Target, a CoA-binding domain-containing protein from Erysipelotrichales: MKSIDILRDFKNFAVLGATIDEEKYGFKIVQRLCEIGKTVYPISPKYEEVNSLKAYKSLLAIERPIDVVVFVINKKFASQYIAEMRELGIGFAWMQPGTYDDNLINDIQSLGITPIKDCVLIVSKEL

Starting design, a 63-residue minibinder: SAEAFYLALDVIVQIYSEDTEGGPYYFDPETGTLTFPADASEEEAEAYYEAVLEAFERYVASR

Here is the predicted structure of the unmutated complex.
């Protein structure tokens, strides 16, 4: 599936690396996904709210349907979330620029998860 | 487009930057210049630059 199809066709997005700092892409991506009408679950180990939304400490804590997980974190922190995606049966990992290398993509694919290598802020402008 | 590539590069810089924890690593899209914290060693700056460039090449190849 193309990146634009993922943003067009799916409704429930978790965002790893969510932050309250409006200068960071973890905030801007949460905000943009809300602006285009998505249900957004910010994931943060340190904040209780992001963009007036309840933030969660893990994907397991959400307890609601998740279609896509957006990675806005350094790849060294990705493995625990990929394991949670596998456990929850989440099929799409949206990998922001700089969040992956070949090894991580291979790991994601080996678990039956489809990696989308693109930028939400760029692709959403084409909607 | 050039604007999309500069935005993607800025995203990469923020992922690799310690500015959530420290000072900004900054990319200037008009000059194509990376700016480093004043206390970064030459070796740290070079390693950072190479990592950012490698990540950018991966993003470009994925399009």
């Amino acid at each position: 599936m193309k990146s634009i199809d993922i943003l067009r066709d799916f409704k429930n997005f978790a965002v790893l690396g969510a932050t309250i700092d409006e200068e960071k892409y973890g905030f801007k991506i949460v905000q943009r996904l809300c602006e285009i009408g998505k249900t957004v679950y910010p994931i943060s180990p340190k904040y209780e709210e992001v963009n007036s939304l309840k933030a969660y400490k893990s994907l397991l804590a959400i307890e609601r349907p998740i279609d896509v997980v957006v990675f806005v974190i350094n790849k060294k922190f990705a493995s625990q979330y990929i394991a949670e995606m596998r456990e929850l049966g989440i099929g799409f990992a949206w990998m922001q620029p700089g969040t992956y290398d070949d090894n991580l993509i291979n790991d994601i694919q080996s678990l039956g998860i489809t990696p989308i290598k693109d930028c939400v802020l760029i692709v959403s402008k084409e909607l | 487009s050039a604007e999309a590539f500069y935005l993607a590069l800025d995203v990469i810089v923020q992922i690799y930057s310690e500015d959530t924890e420290g000072g900004p690593y900054y990319f200037d899209p008009e000059t194509g210049t990376l700016t480093f914290p004043a206390d970064a060693s030459e070796e740290e700056a070079e390693a950072y630059y190479e990592a950012v460039l490698e990540a950018f090449e991966r993003y470009v190849a994925s399009r």

The site includes target Tyr25, Leu121 and Ile122 in helices, Lys117 and Asp118 in a strand, and loops spanning Val72 to Asn74 and Gln96 to Tyr100. The binder's first helix lies against the largely nonpolar parts, while its second reaches target Tyr100, Lys117 and Asp118. Every structure and outcome here is a prediction, and no binding has been measured. Each trial edits the parent, the best design so far.

Trial 1 combines D19N, A55G and R63L. Binder Asp19 has no stable contact, Ala55 grazes target Gly98, and Arg63 forms a salt bridge with target Asp118. The variant greatly underperforms in silico and cannot be placed reliably. Losing the bridge or loosening the helix with glycine could contribute.

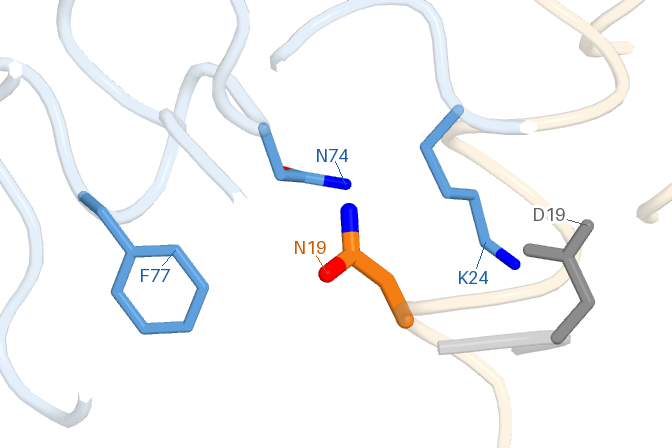
D19N near target Lys24, Asn74 and Phe77, with the old side chain gray, the new one orange and target residues blue. Here and below, any dashes link polar atoms that lie close in one sampled model; the text follows the consensus of the predictions, so the two can differ.

Trial 2 makes R58I in the second helix, where arginine rests on target Tyr100 and Asp101 and pairs with Asp102. It outperforms the parent in silico and is carried forward. Ile58 only brushes target Tyr100 and Lys117, but binder Glu54 now hydrogen-bonds to the former and forms a salt bridge with the latter. Binder Tyr59 and Ser62 lose contacts. Removing the long cation may give Glu54 access to this patch.

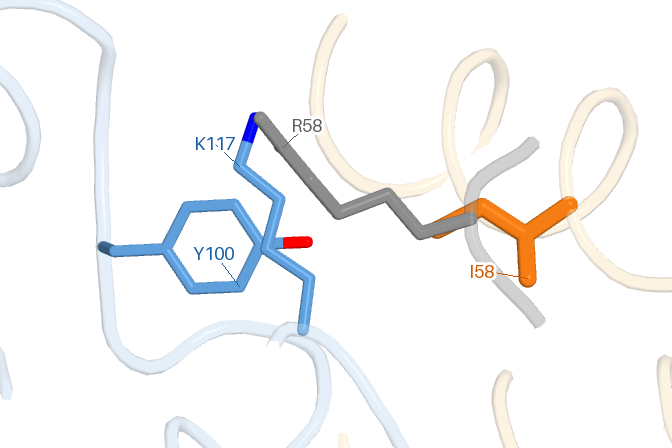
R58I beside target Tyr100 and Lys117.

Trial 3 tests I12V, Q14R and E54Y. Binder Ile12 covers target Pro97 and Gly98, Gln14 hydrogen-bonds to the backbone of target Glu23 and Tyr25, and Glu54 holds its recently gained partners. In silico, the variant underperforms by a wide margin, with no dependable binding mode. All three edits alter interface residues, so none can be singled out.

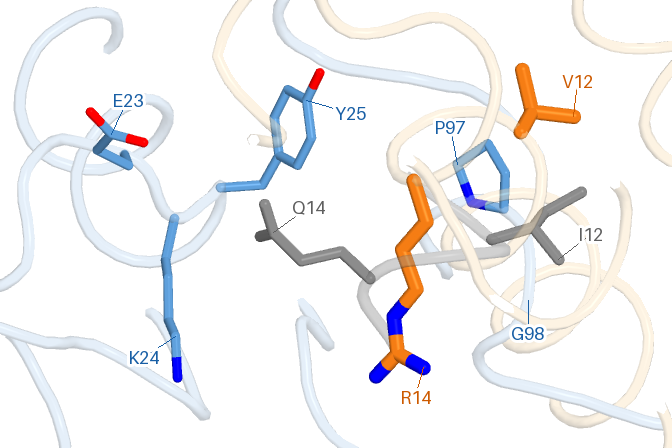
Q14R and I12V with target Glu23, Lys24, Tyr25, Pro97 and Gly98.

Trial 4 brings together V11I, I12N and Q14L. Binder Val11 touches target Tyr25 and Pro97, alongside the Ile12 and Gln14 contacts just described. This design greatly underperforms in silico, and its placement is uncertain. Asparagine would put a polar group against proline, and leucine cannot make glutamine's hydrogen bonds; either could matter.

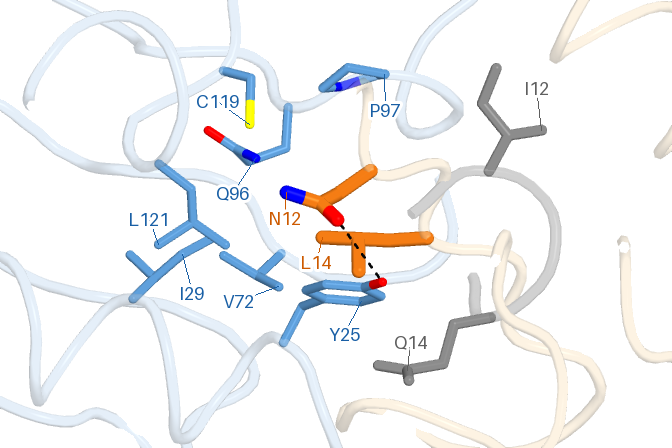
Q14L and I12N among target Tyr25, Val72, Gln96, Pro97 and Leu121.

Trial 5 isolates V11I, enlarging the residue against target Tyr25 and Pro97. It underperforms in silico. Ile11 keeps both partners, and binder Ile15 and Asp19 reach target Asn74. However, binder Leu7 leaves target Leu121, Tyr16 leaves Gly98, and Glu54 loses its hydrogen bond to Tyr100. The added bulk may shift the binder slightly in this background.

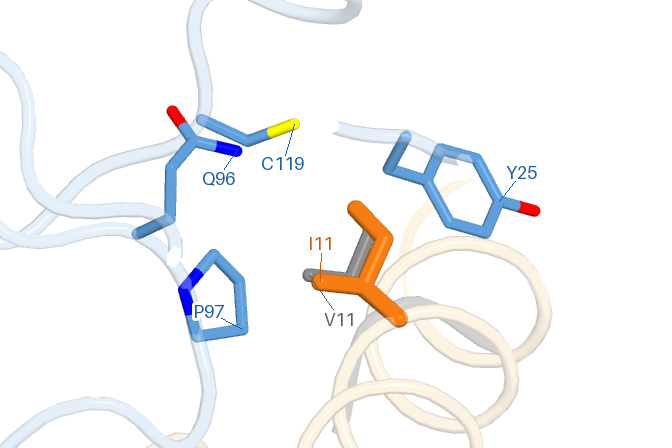
V11I with target Tyr25, Gln96, Pro97 and Cys119.

Trial 6 makes Q14E, replacing the amide that binds the backbone of target Glu23 and Tyr25. The result is level with the parent, which stays. Glu14 retains the Tyr25 bond and the packing against Lys24 and Tyr25, but drops the Glu23 bond. Glutamate can accept but not donate a hydrogen bond, and the lost bond appears dispensable.

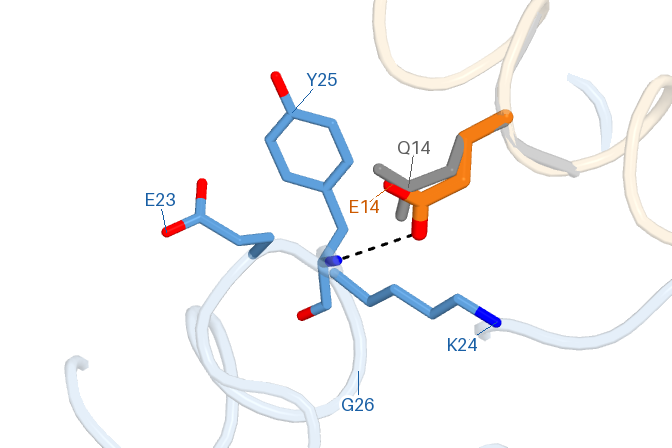
Q14E beside target Glu23 to Gly26.

Trial 7 introduces I12T where isoleucine covers target Pro97 and Gly98. The variant greatly underperforms in silico, and no reliable complex emerges. Threonine is also β-branched but is smaller and polar, suggesting that this loop needs a substantial hydrophobic cover. That could also help explain trials 3 and 4.

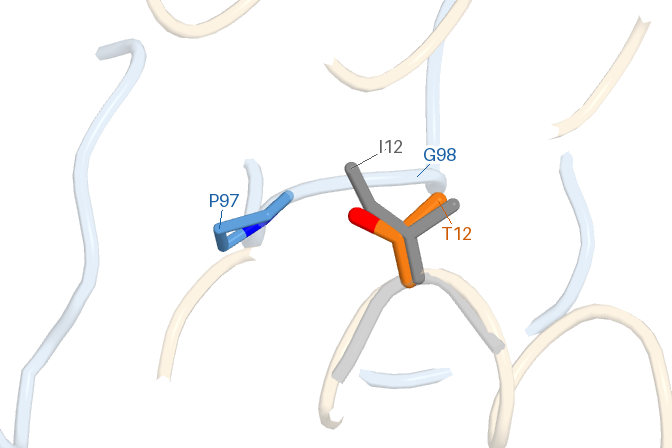
I12T against target Pro97 and Gly98.

Trial 8 combines L7W, A47Q and E54Y. Binder Leu7 nestles among target Tyr25, Leu121 and Ile122, Ala47 skims Lys75, and Glu54 engages Tyr100 and Lys117. The combination underperforms severely in silico, leaving the docking unresolved. Tryptophan may be too large for leucine's niche, and tyrosine cannot keep the salt bridge, but neither is tested alone.

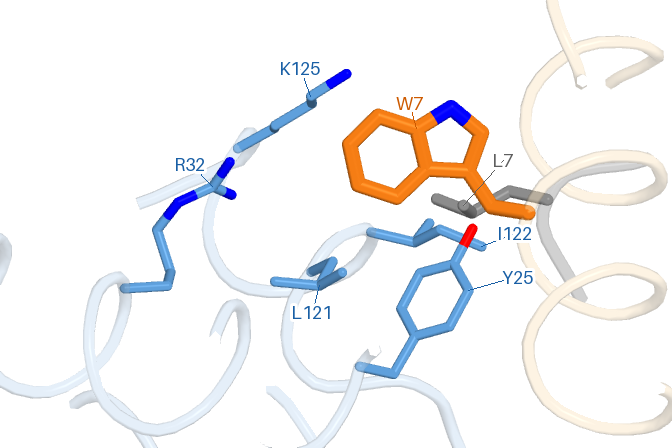
L7W among target Tyr25, Arg32, Leu121, Ile122 and Lys125.

Trial 9 joins V11I to Y16F and F36V. Binder Val11 contacts target Tyr25 and Pro97, Tyr16 lies on Gly98, and Phe36 occupies a loop with no lasting target contact. The variant outperforms in silico and becomes the parent. Ile11 and Phe16 keep the same partners, Val36 stays off the target, and binder Leu7 loses target Leu121. The contacts do not explain the gain. Since V11I alone underperforms, Y16F, F36V or their interplay with it presumably accounts for the difference.

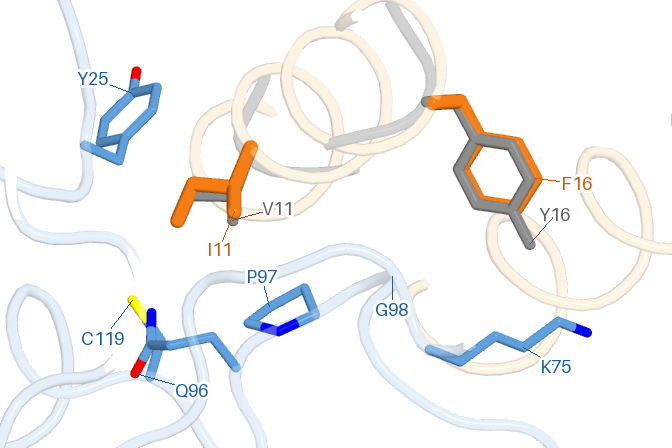
V11I and Y16F near target Tyr25, Lys75, Pro97 and Gly98.

Trial 10 tests Q14E, E44D and A47S. Binder Gln14 binds the target backbone as before, Glu44 has no regular partner, and Ala47 lightly touches target Lys75. The design matches the parent in silico and is not kept. Glu14 again loses the Glu23 bond, while Ser47 gains one to Lys75, which may be worth little if it competes with water.

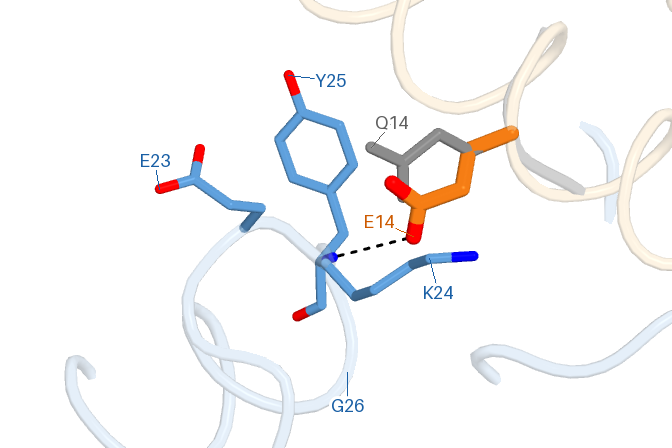
Q14E next to target Glu23, Lys24, Tyr25 and Gly26.

Trial 11 applies A4D, D19T and F56Y. Binder Ala4 rests on target Ile122, Asp19 grazes Lys76, and Phe56 has no persistent target contact. Performance in silico is essentially unchanged, so the parent remains. Asp4 adds a salt bridge to target Lys125, and Thr19 hydrogen-bonds to Asn74 and packs against Lys76 and Phe77. Tyr56 stays uninvolved. The added contacts bring no net benefit, perhaps because gains and costs cancel.

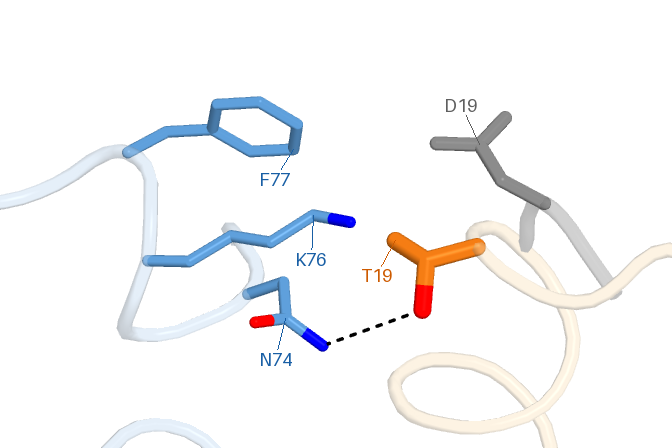
D19T with target Asn74, Lys76 and Phe77.

Trial 12 takes A4D alone, changing the alanine on target Ile122. It underperforms the parent in silico. The bridge to target Lys125 forms, and binder Asp19 and Ile58 gain contacts with target Asn74 and Tyr100, respectively. Yet binder Glu54 loses its Tyr100 packing and Lys117 bridge, and Tyr59 its hydrogen bond to target Asp118. These second-helix losses may outweigh the gains.

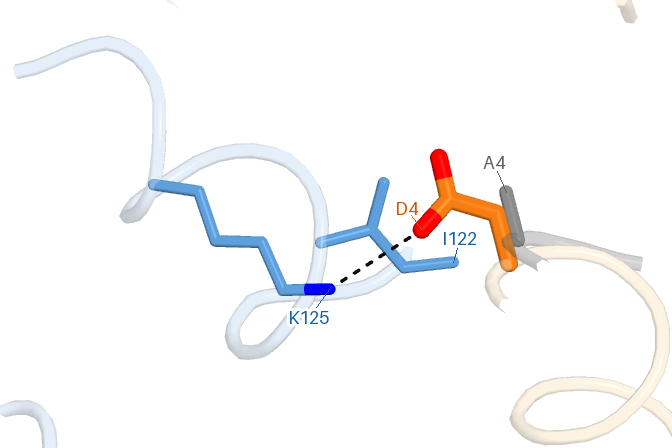
A4D beside target Ile122 and Lys125.

Trial 13 makes A47I, at the alanine that skims target Lys75. In silico, this variant underperforms. Ile47 packs more fully against the lysine, so lost contact is no explanation. A hydrophobic group may suit this charged patch poorly, and isoleucine favors helices less than alanine does.

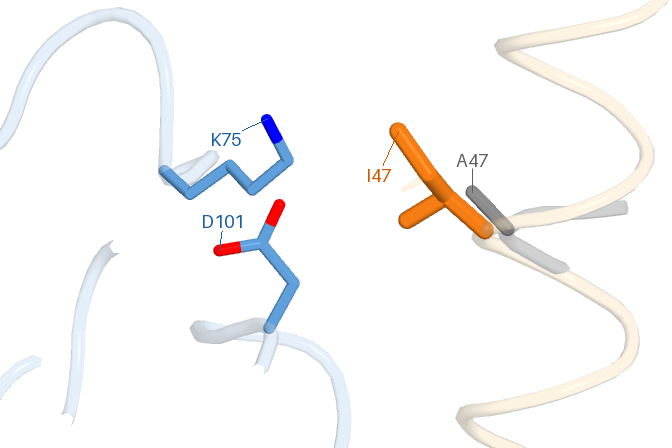
A47I near target Lys75 and Asp101.

Trial 14 combines A4D, Q14E and S62E. Binder Ala4 touches target Ile122, Gln14 binds the Glu23 and Tyr25 backbone, and Ser62 now lacks a consistent partner. The design underperforms in silico. Asp4 and Glu14 behave as before, while Glu62 hydrogen-bonds to target Tyr100 and pairs with Lys117. Binder Tyr59 and Arg63 gain contacts, but the Glu54 and Tyr59 losses of trial 12 recur. Because A4D alone produces those losses, S62E need not be responsible.

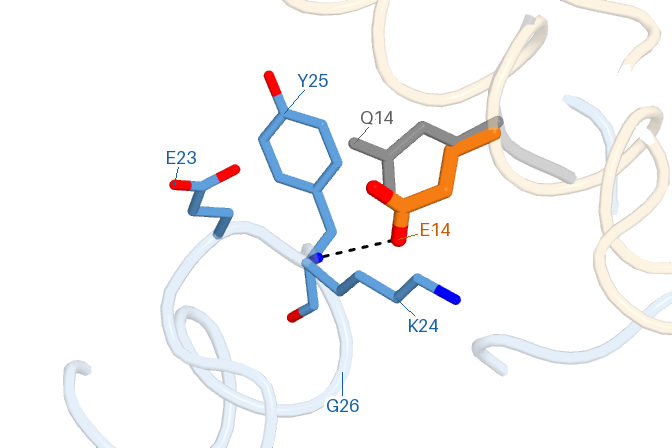
Q14E with target Glu23 to Gly26.

Trial 15 groups A4D, Q14E and A47S, at binder positions that touch target Ile122, the Glu23 to Tyr25 stretch and Lys75, respectively. The variant is on a par with the parent in silico and is set aside. Asp4 pairs with target Lys125, Ser47 bonds to Lys75, and Glu14 keeps its Tyr25 bond. The second-helix contacts survive, which may explain why A4D is tolerated here.

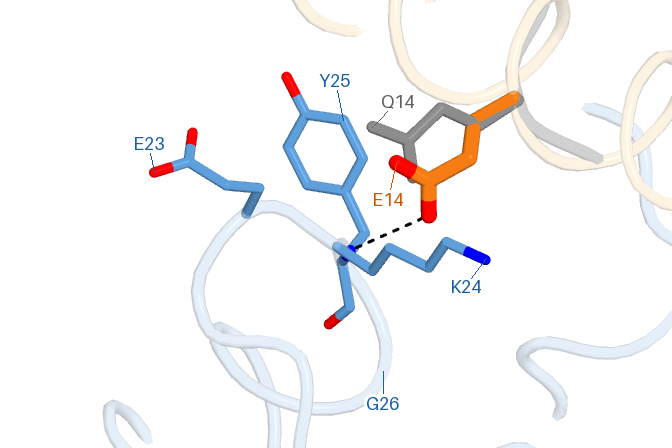
Q14E facing target Glu23, Lys24, Tyr25 and Gly26.

Trial 16 introduces D10L, I12G and Q14R. Binder Asp10 hydrogen-bonds to target Tyr25, Ile12 sits on Pro97, and Gln14 binds the backbone around Tyr25. The variant greatly underperforms in silico and has no trustworthy orientation. Leucine cannot keep the hydrogen bond, glycine strips away the proline's cover, and arginine would approach target Lys24. The position 12 edit might suffice, given trial 7.

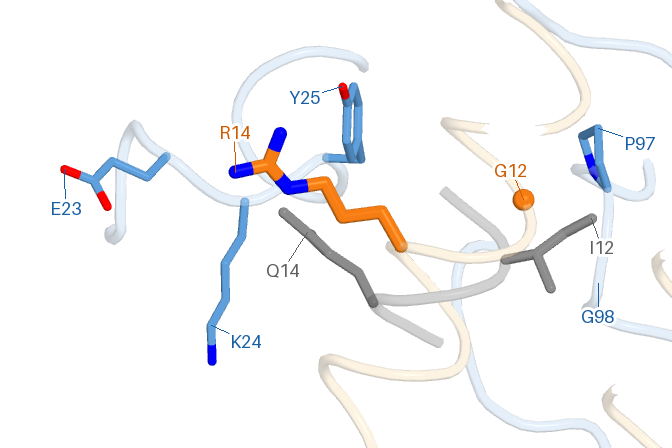
Q14R and I12G near target Glu23, Lys24, Tyr25, Pro97 and Gly98.

Trial 17 tests A4D, Q14E and E44D, changing binder Ala4 on target Ile122, the backbone-binding Gln14 and the unengaged Glu44. It performs comparably to the parent in silico and is not retained. Asp4 bridges to target Lys125, Glu14 gives up the Glu23 bond, and Asp44 remains free. As in trial 15, the second helix keeps its contacts, possibly limiting the cost of A4D.

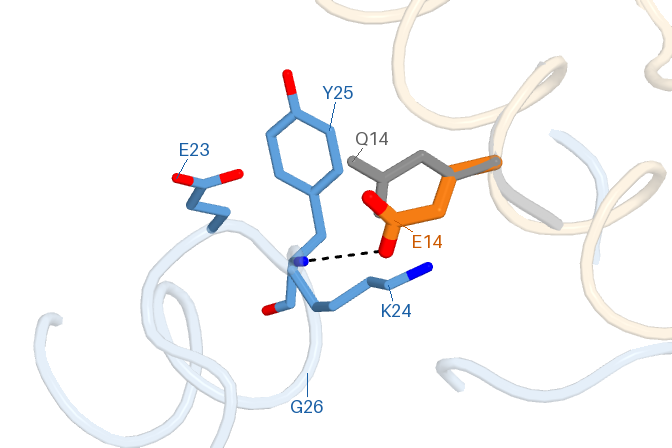
Q14E alongside target Glu23 to Gly26.

The best design is that of trial 9, carrying V11I, Y16F, F36V and R58I. It greatly outperforms the start in silico and has a confidently predicted interface.

Final design: SAEAFYLALDIIVQIFSEDTEGGPYYFDPETGTLTVPADASEEEAEAYYEAVLEAFEIYVASR

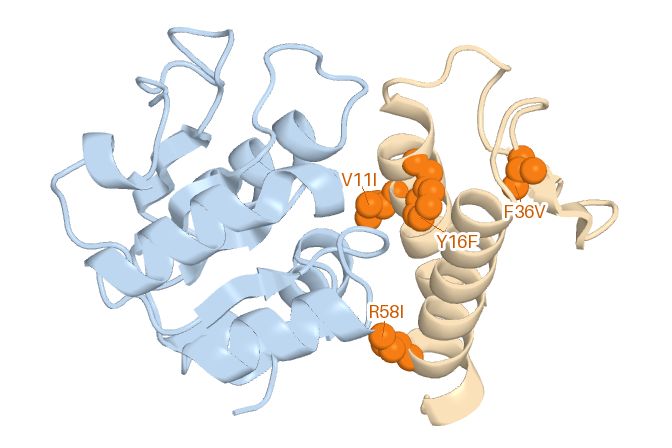
The final complex, with the target pale blue, the binder pale orange and side chains that differ from the start as orange spheres.

The predictions favor a hydrophobic face on the binder's first helix: Ala4 and Leu7 on target Ile122, Ala8 and Ile12 on Pro97, Ile11 against Tyr25 and Pro97, Ile15 against Val72 to Asn74 and Thr99, and Phe16 on Gly98. Ile11 is favored only in company with Phe16 and Val36. At the edge of this face, binder Asp10 hydrogen-bonds to target Tyr25, and either glutamine or glutamate at position 14 binds the Tyr25 backbone. On the second helix, the predictions favor Glu54 against target Tyr100 and Lys117, Tyr59 bonding to Asp118 and the Cys119 backbone, and isoleucine over arginine at position 58.

The clearest thing to avoid is a smaller or polar residue at binder position 12, since every variant carrying one loses a reliable predicted complex. Isoleucine at 47 and aspartate alone at 4 are also disfavored, while the evidence against Trp7, Leu10, Arg14, Leu14 and Tyr54 comes only from combined edits. Extra polar contacts at the rim bring no predicted gain in the combinations tried.